# Shaping a nanobody against a bacterial iron chaperone

The nanobody covered a mostly helical surface on an iron chaperone from Bifidobacterium tsurumiense, where acidic side chains lay beside a patch of small residues. All structures and outcomes here were predicted by computer, and none was tested experimentally.

Target sequence, possibly one domain of the protein: MTENAVDAKLIEEYIAEQPEERQAILRKVHETIDAAIGQYTATMAYGMPTYRGRRNIIHFASQKHLLGIYPGSQAIVQFAEELKPYKTSKGAIQFPFDKPIPYELIGRIAKWGYGQQS

Starting nanobody: QVQLVESGGGSVQPGESLRLSCQASGRTFSEISMAWYRQAPGKQRELVARITSYGIAFYGDSAWGRFTISRDNTRNTVYLQMTSLNVEDTAVYYCNGVRMDYAAGGKRYEYWGRGTQVTVSS

Predicted starting complex, target first:
Amino acid sequence: MTENAVDAKLIEEYIAEQPEERQAILRKVHETIDAAIGQYTATMAYGMPTYRGRRNIIHFASQKHLLGIYPGSQAIVQFAEELKPYKTSKGAIQFPFDKPIPYELIGRIAKWGYGQQS
Amino acid sequence: QVQLVESGGGSVQPGESLRLSCQASGRTFSEISMAWYRQAPGKQRELVARITSYGIAFYGDSAWGRFTISRDNTRNTVYLQMTSLNVEDTAVYYCNGVRMDYAAGGKRYEYWGRGTQVTVSS
């Protein structure tokens, strides 16, 4: 059984196309999500890097002033207490680039989403 | 290009502790996400723990609360500290590394060690 035979080229190419000053943060986001879930199909959905298991688990997008994380509405409900400092909407979380990015929290959200589909 | 060499395996009794080490060759260790996997006889290989290049750890179900992954970038080494070992922990433990090379159009490289045997028996 192939396990972590993941081709993440689409996500890595997306990151390489972003402004240079954003790339370090986005690489950590990708590394963290990859490490947290381990097994996924990398794809692009809604123009965003997407980690897909049986269904889409989580997406991210680099915007002018913020990192968008899109784990779906159930994840936002599950992590509501920890997400209080951040702006959220239906299925989306905004992390300003000029504030520390909570990589560990992002990873836990991704791992939780991965676990919901098993 | 990157070679991974595990050490520290051996035979121990239930309840004892053991520390596995994995040393990586080359200059890219600080960019590599490192992991330990294990495979017991008749079972599929499973993730034990992973640690990102900047130190965030995630654990598989079998390791929860008993094992700790850590890394020392000055020695190009990742560790697995195993405590409260039991017979079910008997397996070959494999070091794994993942490097994402963005300079070449975004490539994900994966490296495996040869494994080190851990045997827990009375």

Numbering runs sequentially along each chain, with no antibody scheme. Initially, the binder's CDR1 and CDR2 gathered around target E31, and CDR2 extended over target T32, A35, A36 and G107. CDR3 reached target E12, R27 and D34. Each step changed the binder and was compared with the reference, the best design up to that point.

## The helical face and its edges

Step 1 scored Y102->I and G106->Y, both in CDR3, against the target: a predicted loss in affinity. Binder Y102 had lain against target E12, I15 and R27, whereas isoleucine reached only R27. The new Y106 met target E12, E13 and A16, which may not have made up for the missing ring at 102.

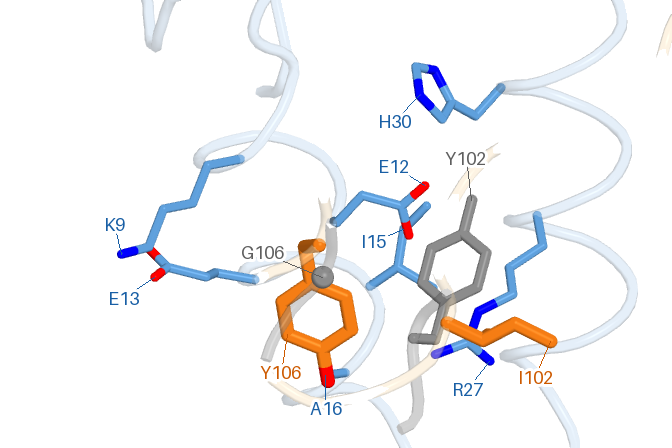
Y102->I and G106->Y near target E12, I15, A16 and R27, with old side chains gray, new ones orange and target residues blue. These views use one predicted model apiece and draw its polar contacts as dashes; some don't hold up in repeat predictions, and the text doesn't count them.

When the binder carried S33->T in CDR1 and V98->I in CDR3, in step 2, its predicted affinity rose. T33 hydrogen-bonded to target E31, which serine had only rested against, and binder R50 gained a bond to the backbone of target A35. Position 98 merely grazed target N4 instead of D34. The added bonds may explain the gain, though neither change was tested alone. Both entered the reference.

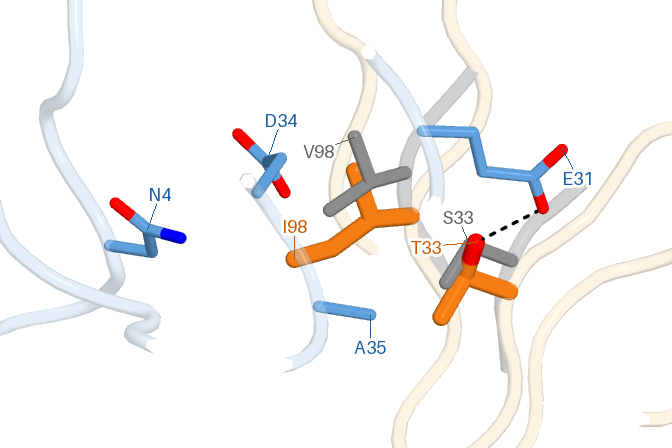
S33->T and V98->I near target N4, E31, D34 and A35.

The read on step 3, Y59->F in CDR2 with R108->K in CDR3, was no real difference in predicted affinity. Binder residue 59 bonded to target K111 through its backbone, so the hydroxyl was not needed for that link. K108 preserved the salt bridge to target D34 and bonded to target V6 and Y40, while binder Y54 lost its hydrogen bonds. The reference stayed.

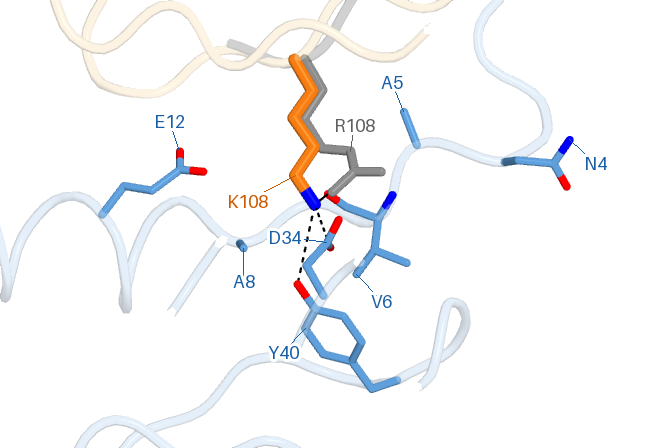
R108->K among target A5, V6, D34 and Y40.

## CDR2 and the patch around target A35

Step 4 scored F58->I with R108->K: a large predicted loss in affinity. Binder F58 had spanned target T32, A35, A36 and G107, but isoleucine covered only the alanines, and binder Y54 again lost its hydrogen bonds. K108 still paired with target D34 and had been tolerated in step 3, making the missing ring the likelier cause.

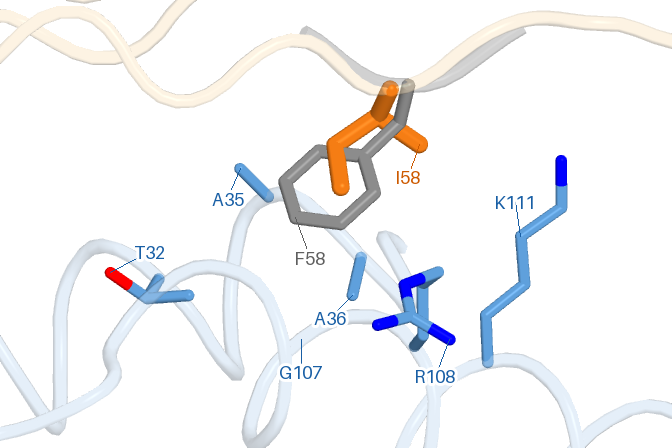
F58->I beside target T32, A35, A36 and G107.

With F58->Y alone, in step 5, the computed affinity fell sharply. Tyrosine also kept the target's alanines and lost T32 and G107. Small residues let a flat ring lie close to a helix, and this largely nonpolar patch may have offered an added hydroxyl neither room nor a partner.

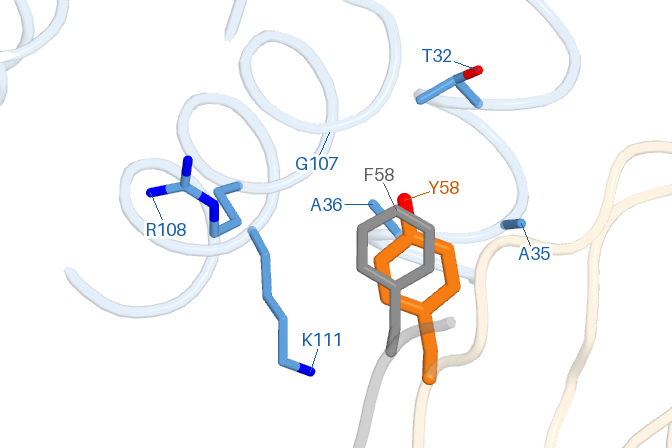
F58->Y beside target T32, A35, A36 and G107.

For step 6, I56->R in CDR2 with M100->R in CDR3, the prediction was much weaker binding. Binder I56 had leaned on target Y103 and E104, and M100 on target H30 and D34. The variant could not be placed reliably, so no new contacts could be read. Nearby acids evidently did not guarantee that arginines would suit these packing positions.

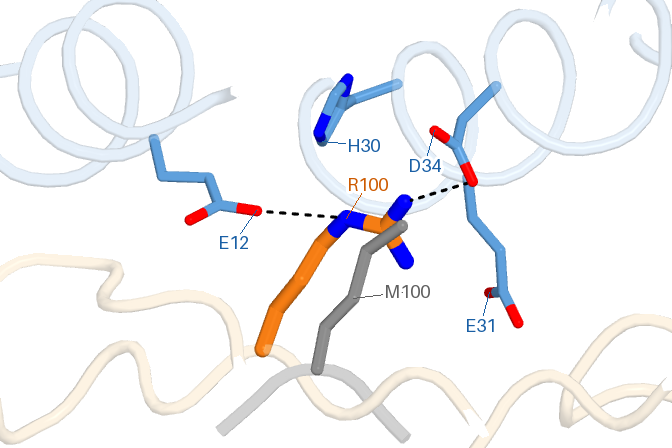
M100->R near target E12, H30, E31 and D34.

Step 7 scored Y54->E and F58->Y, both in CDR2: a large drop in predicted affinity. Binder Y54 had touched target K28, E31 and Y103 and bonded to T32 and the K28 backbone. No dependable pose emerged. A glutamate might be repelled by target E31, but F58->Y had already been costly by itself.

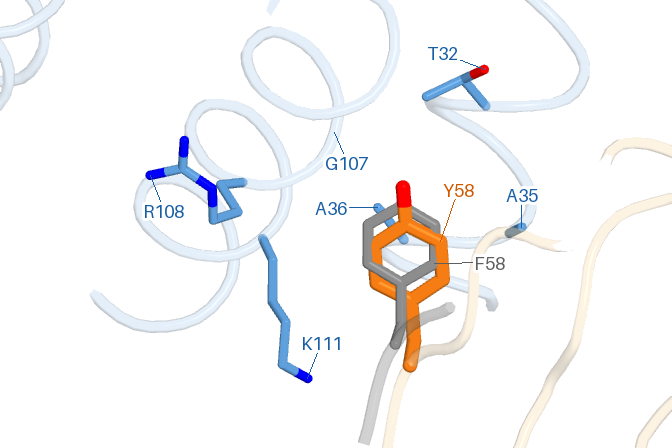
F58->Y near target T32, A35, A36 and G107.

## The rim of the interface

Once the binder carried E110->S in CDR3, in step 8, its modelled affinity rose. The glutamate had brushed target E3 and N4, and serine only brushed E3. With no new contact to explain the gain, relief of repulsion between two acids was a plausible reason. This design became the reference.

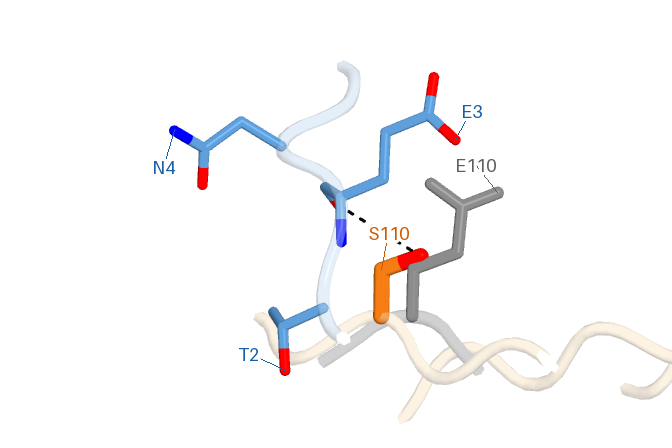
E110->S beside target T2, E3 and N4.

The read on step 9, R50->F in CDR2, was a predicted loss in affinity. Phenylalanine touched target T32, A35 and A36 but could not replace arginine's hydrogen bond to the A35 backbone. Binder F58 lost target A35, and binder Y59 its bond to target K111, suggesting that a second ring disturbed its neighbors.

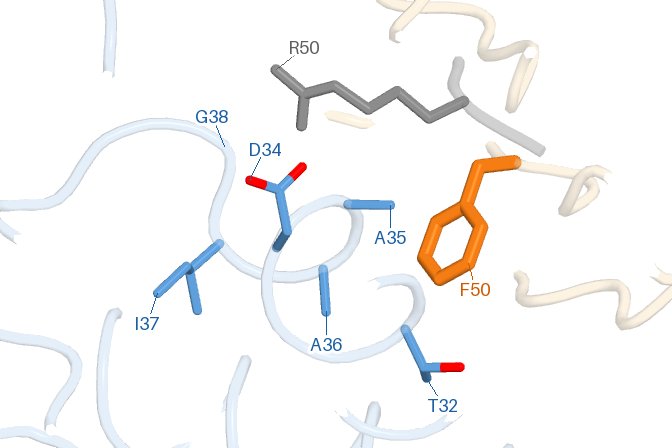
R50->F near target T32, A35 and A36.

Step 10 scored R108->Y in the binder's CDR3: a steep loss in predicted affinity. Tyrosine lay against target A5, V6 and A8 and bonded to H30, but gave up the salt bridge to D34 and a bond to the V6 backbone. Since lysine had kept the bridge and been tolerated in step 3, positive charge probably mattered here.

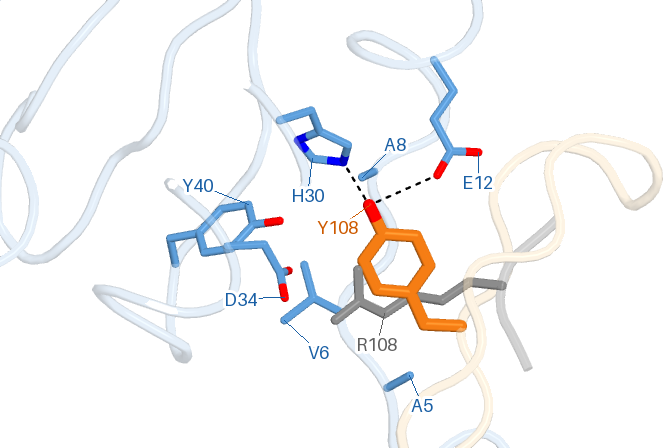
R108->Y among target A5, V6, A8, H30 and D34.

## The loops along the helix bearing target E31

With F58->I and M100->Y, in step 11, the binder's expected affinity fell a long way. Y100 traded target H30 for E31 and bonded to D34, while I58 reached target K111 but lost T32. The binder shifted, and its T33, T52 and S53 lost interactions with target E31. Either change could have driven the move.

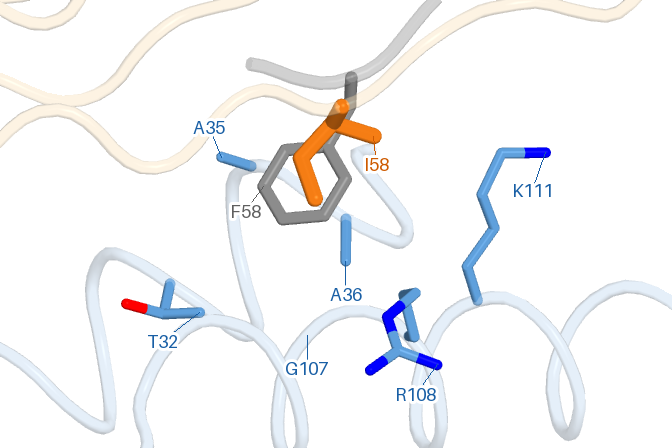
F58->I near target T32, A35, A36, G107 and K111.

For step 12, I56->D with F58->H, the prediction was a large loss in affinity. The binding geometry was too uncertain to assign contacts. Aspartate brought a negative charge to a position beside target E104, and histidine put a polar ring where phenylalanine had covered the alanines, so both were plausible liabilities.

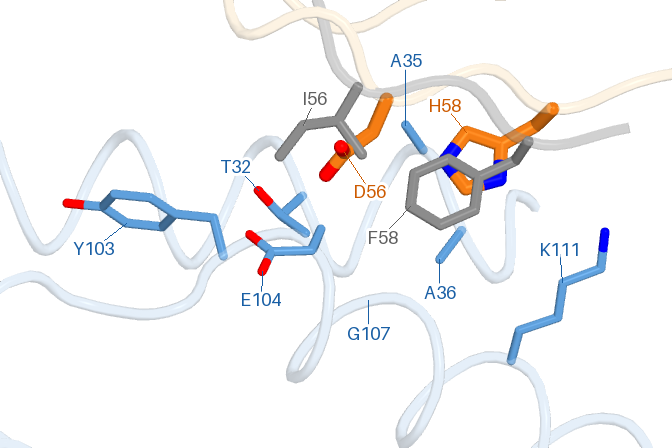
I56->D and F58->H near target A35, A36, Y103 and E104.

Step 13 scored T52->G with F58->Y: much weaker predicted binding, again without a trustworthy pose. Glycine removed the side chain that had rested on target E31 and may have loosened CDR2. Its own effect could not be separated from that of the tyrosine.

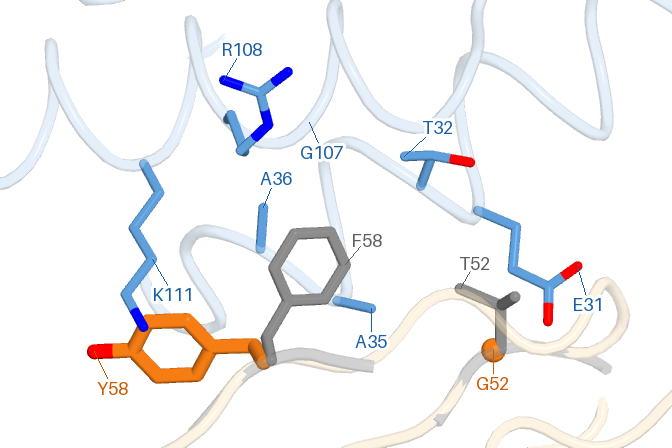
T52->G and F58->Y, laid onto the earlier design's pose, near target E31, T32, A35 and A36.

When the binder carried Y102->R, in step 14, its computed affinity fell. Like isoleucine in step 1, arginine kept target R27 but lost E12 and I15, and it also set two positive charges side by side. Both results suggested that this site preferred a broad, neutral ring.

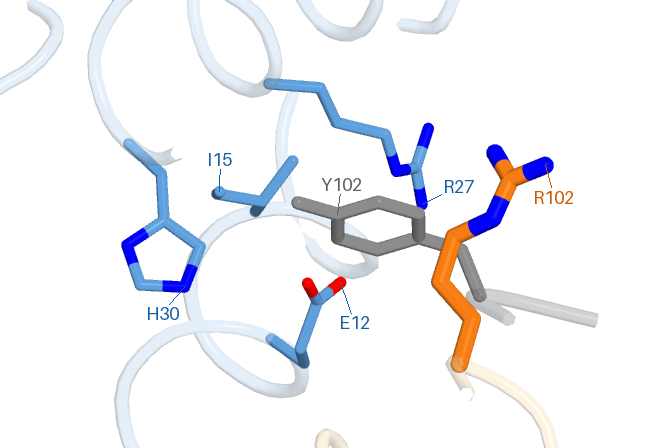
Y102->R near target E12, I15 and R27.

The read on step 15, S53->V with Y54->Q in CDR2, was a predicted loss in affinity. Serine had bonded to target E31 through both side chain and backbone, whereas valine made no lasting contact. Glutamine retained only target K28, and binder F58 slipped off target T32. A weaker hold on this helix was the likely cost of the pair.

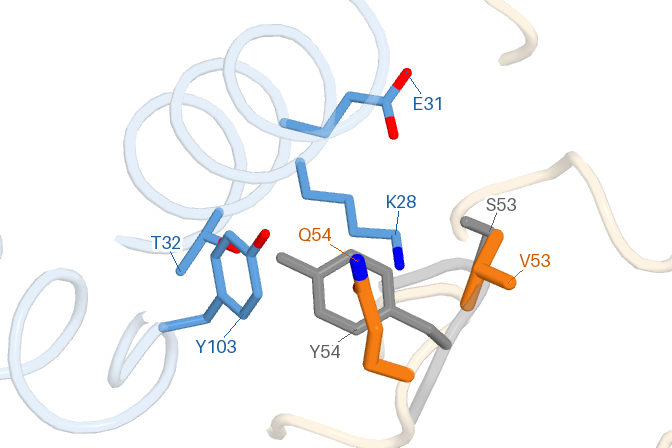
S53->V and Y54->Q near target K28, E31, T32 and Y103.

Step 16 scored S53->R with F58->I: a large predicted loss in affinity. R53 replaced serine's hydrogen bonds with a salt bridge to target E31, but I58 again missed target T32. The binder shifted, and even a further bridge from its D61 to target K111 did not appear to compensate.

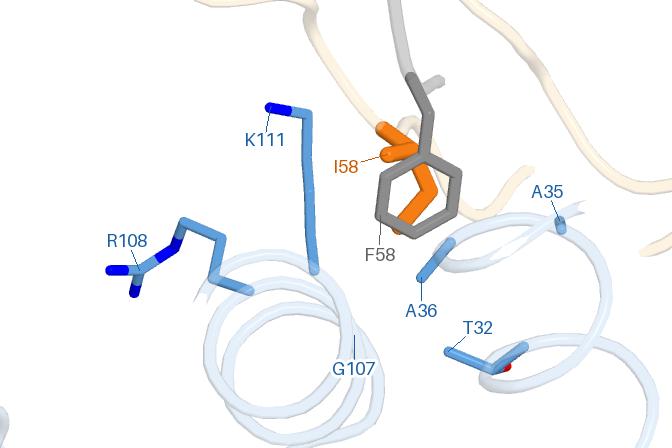
F58->I beside target T32, A35, A36 and G107.

With S53->R and the CDR3 change A103->G, in step 17, the predicted affinity rose. R53 again bridged to target E31, this time with binder F58 intact. Binder I56, M100 and Y102 gained contacts with target T32, E31 and H30, respectively, while T33 and T52 let go of target E31 and Y54 lost its bond to the K28 backbone. Binder position 103 had no stable contact before or after, but glycine may have helped the loop settle, so the bridge could not take sole credit. Both changes were kept.

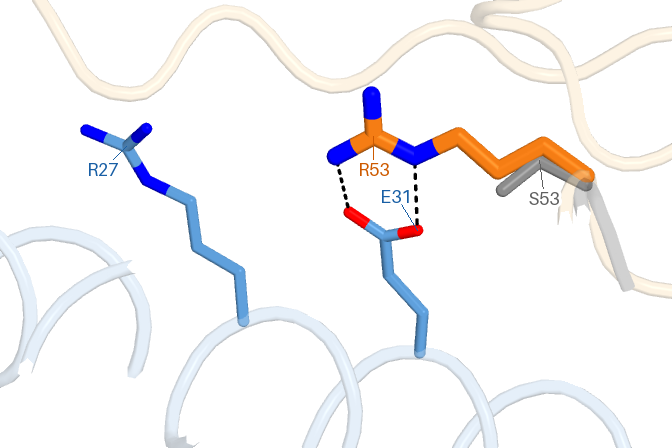
S53->R near target R27 and E31.

## The whole interface

The best design came from step 17 and carried S33->T, S53->R, V98->I, A103->G and E110->S. It had a confidently modelled interface and was predicted to bind far better than the start.

Final nanobody: QVQLVESGGGSVQPGESLRLSCQASGRTFSEITMAWYRQAPGKQRELVARITRYGIAFYGDSAWGRFTISRDNTRNTVYLQMTSLNVEDTAVYYCNGIRMDYGAGGKRYSYWGRGTQVTVSS

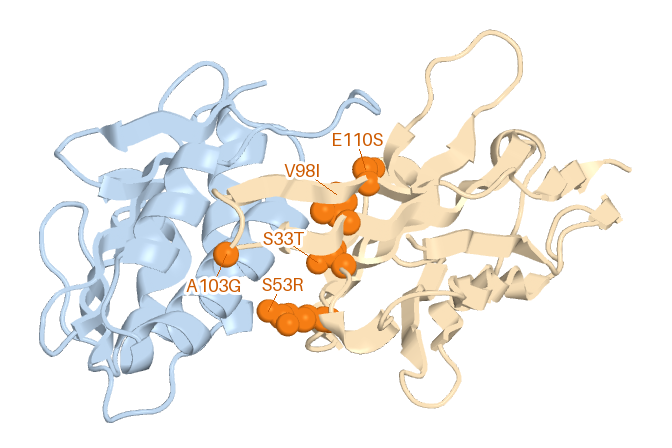
The final complex, with the target pale blue, the binder pale orange and side chains that differ from the start as orange spheres.

The predictions favored phenylalanine at binder position 58, lying across target T32, A35, A36 and G107. Every variant that replaced it fared far worse, and each that could be placed had lost target T32. They also favored a neutral aromatic at binder 102 beside target R27, and arginine at binder 50 bonding to the target A35 backbone. Binder Y54, I56 and M100 supplied further packing, though they were only changed in pairs.

Around that core, the predictions favored positive charges facing the target's acids: binder R108, or possibly lysine, at D34, and R53, alongside G103, at E31. Framework R45 also paired with target E3, near which a small neutral residue at binder 110 was preferred to glutamate. The choices to avoid were a smaller or more polar residue at binder 58, a positive charge beside target R27, and extra packing bought at the price of the D34 salt bridge or the A35 backbone bond.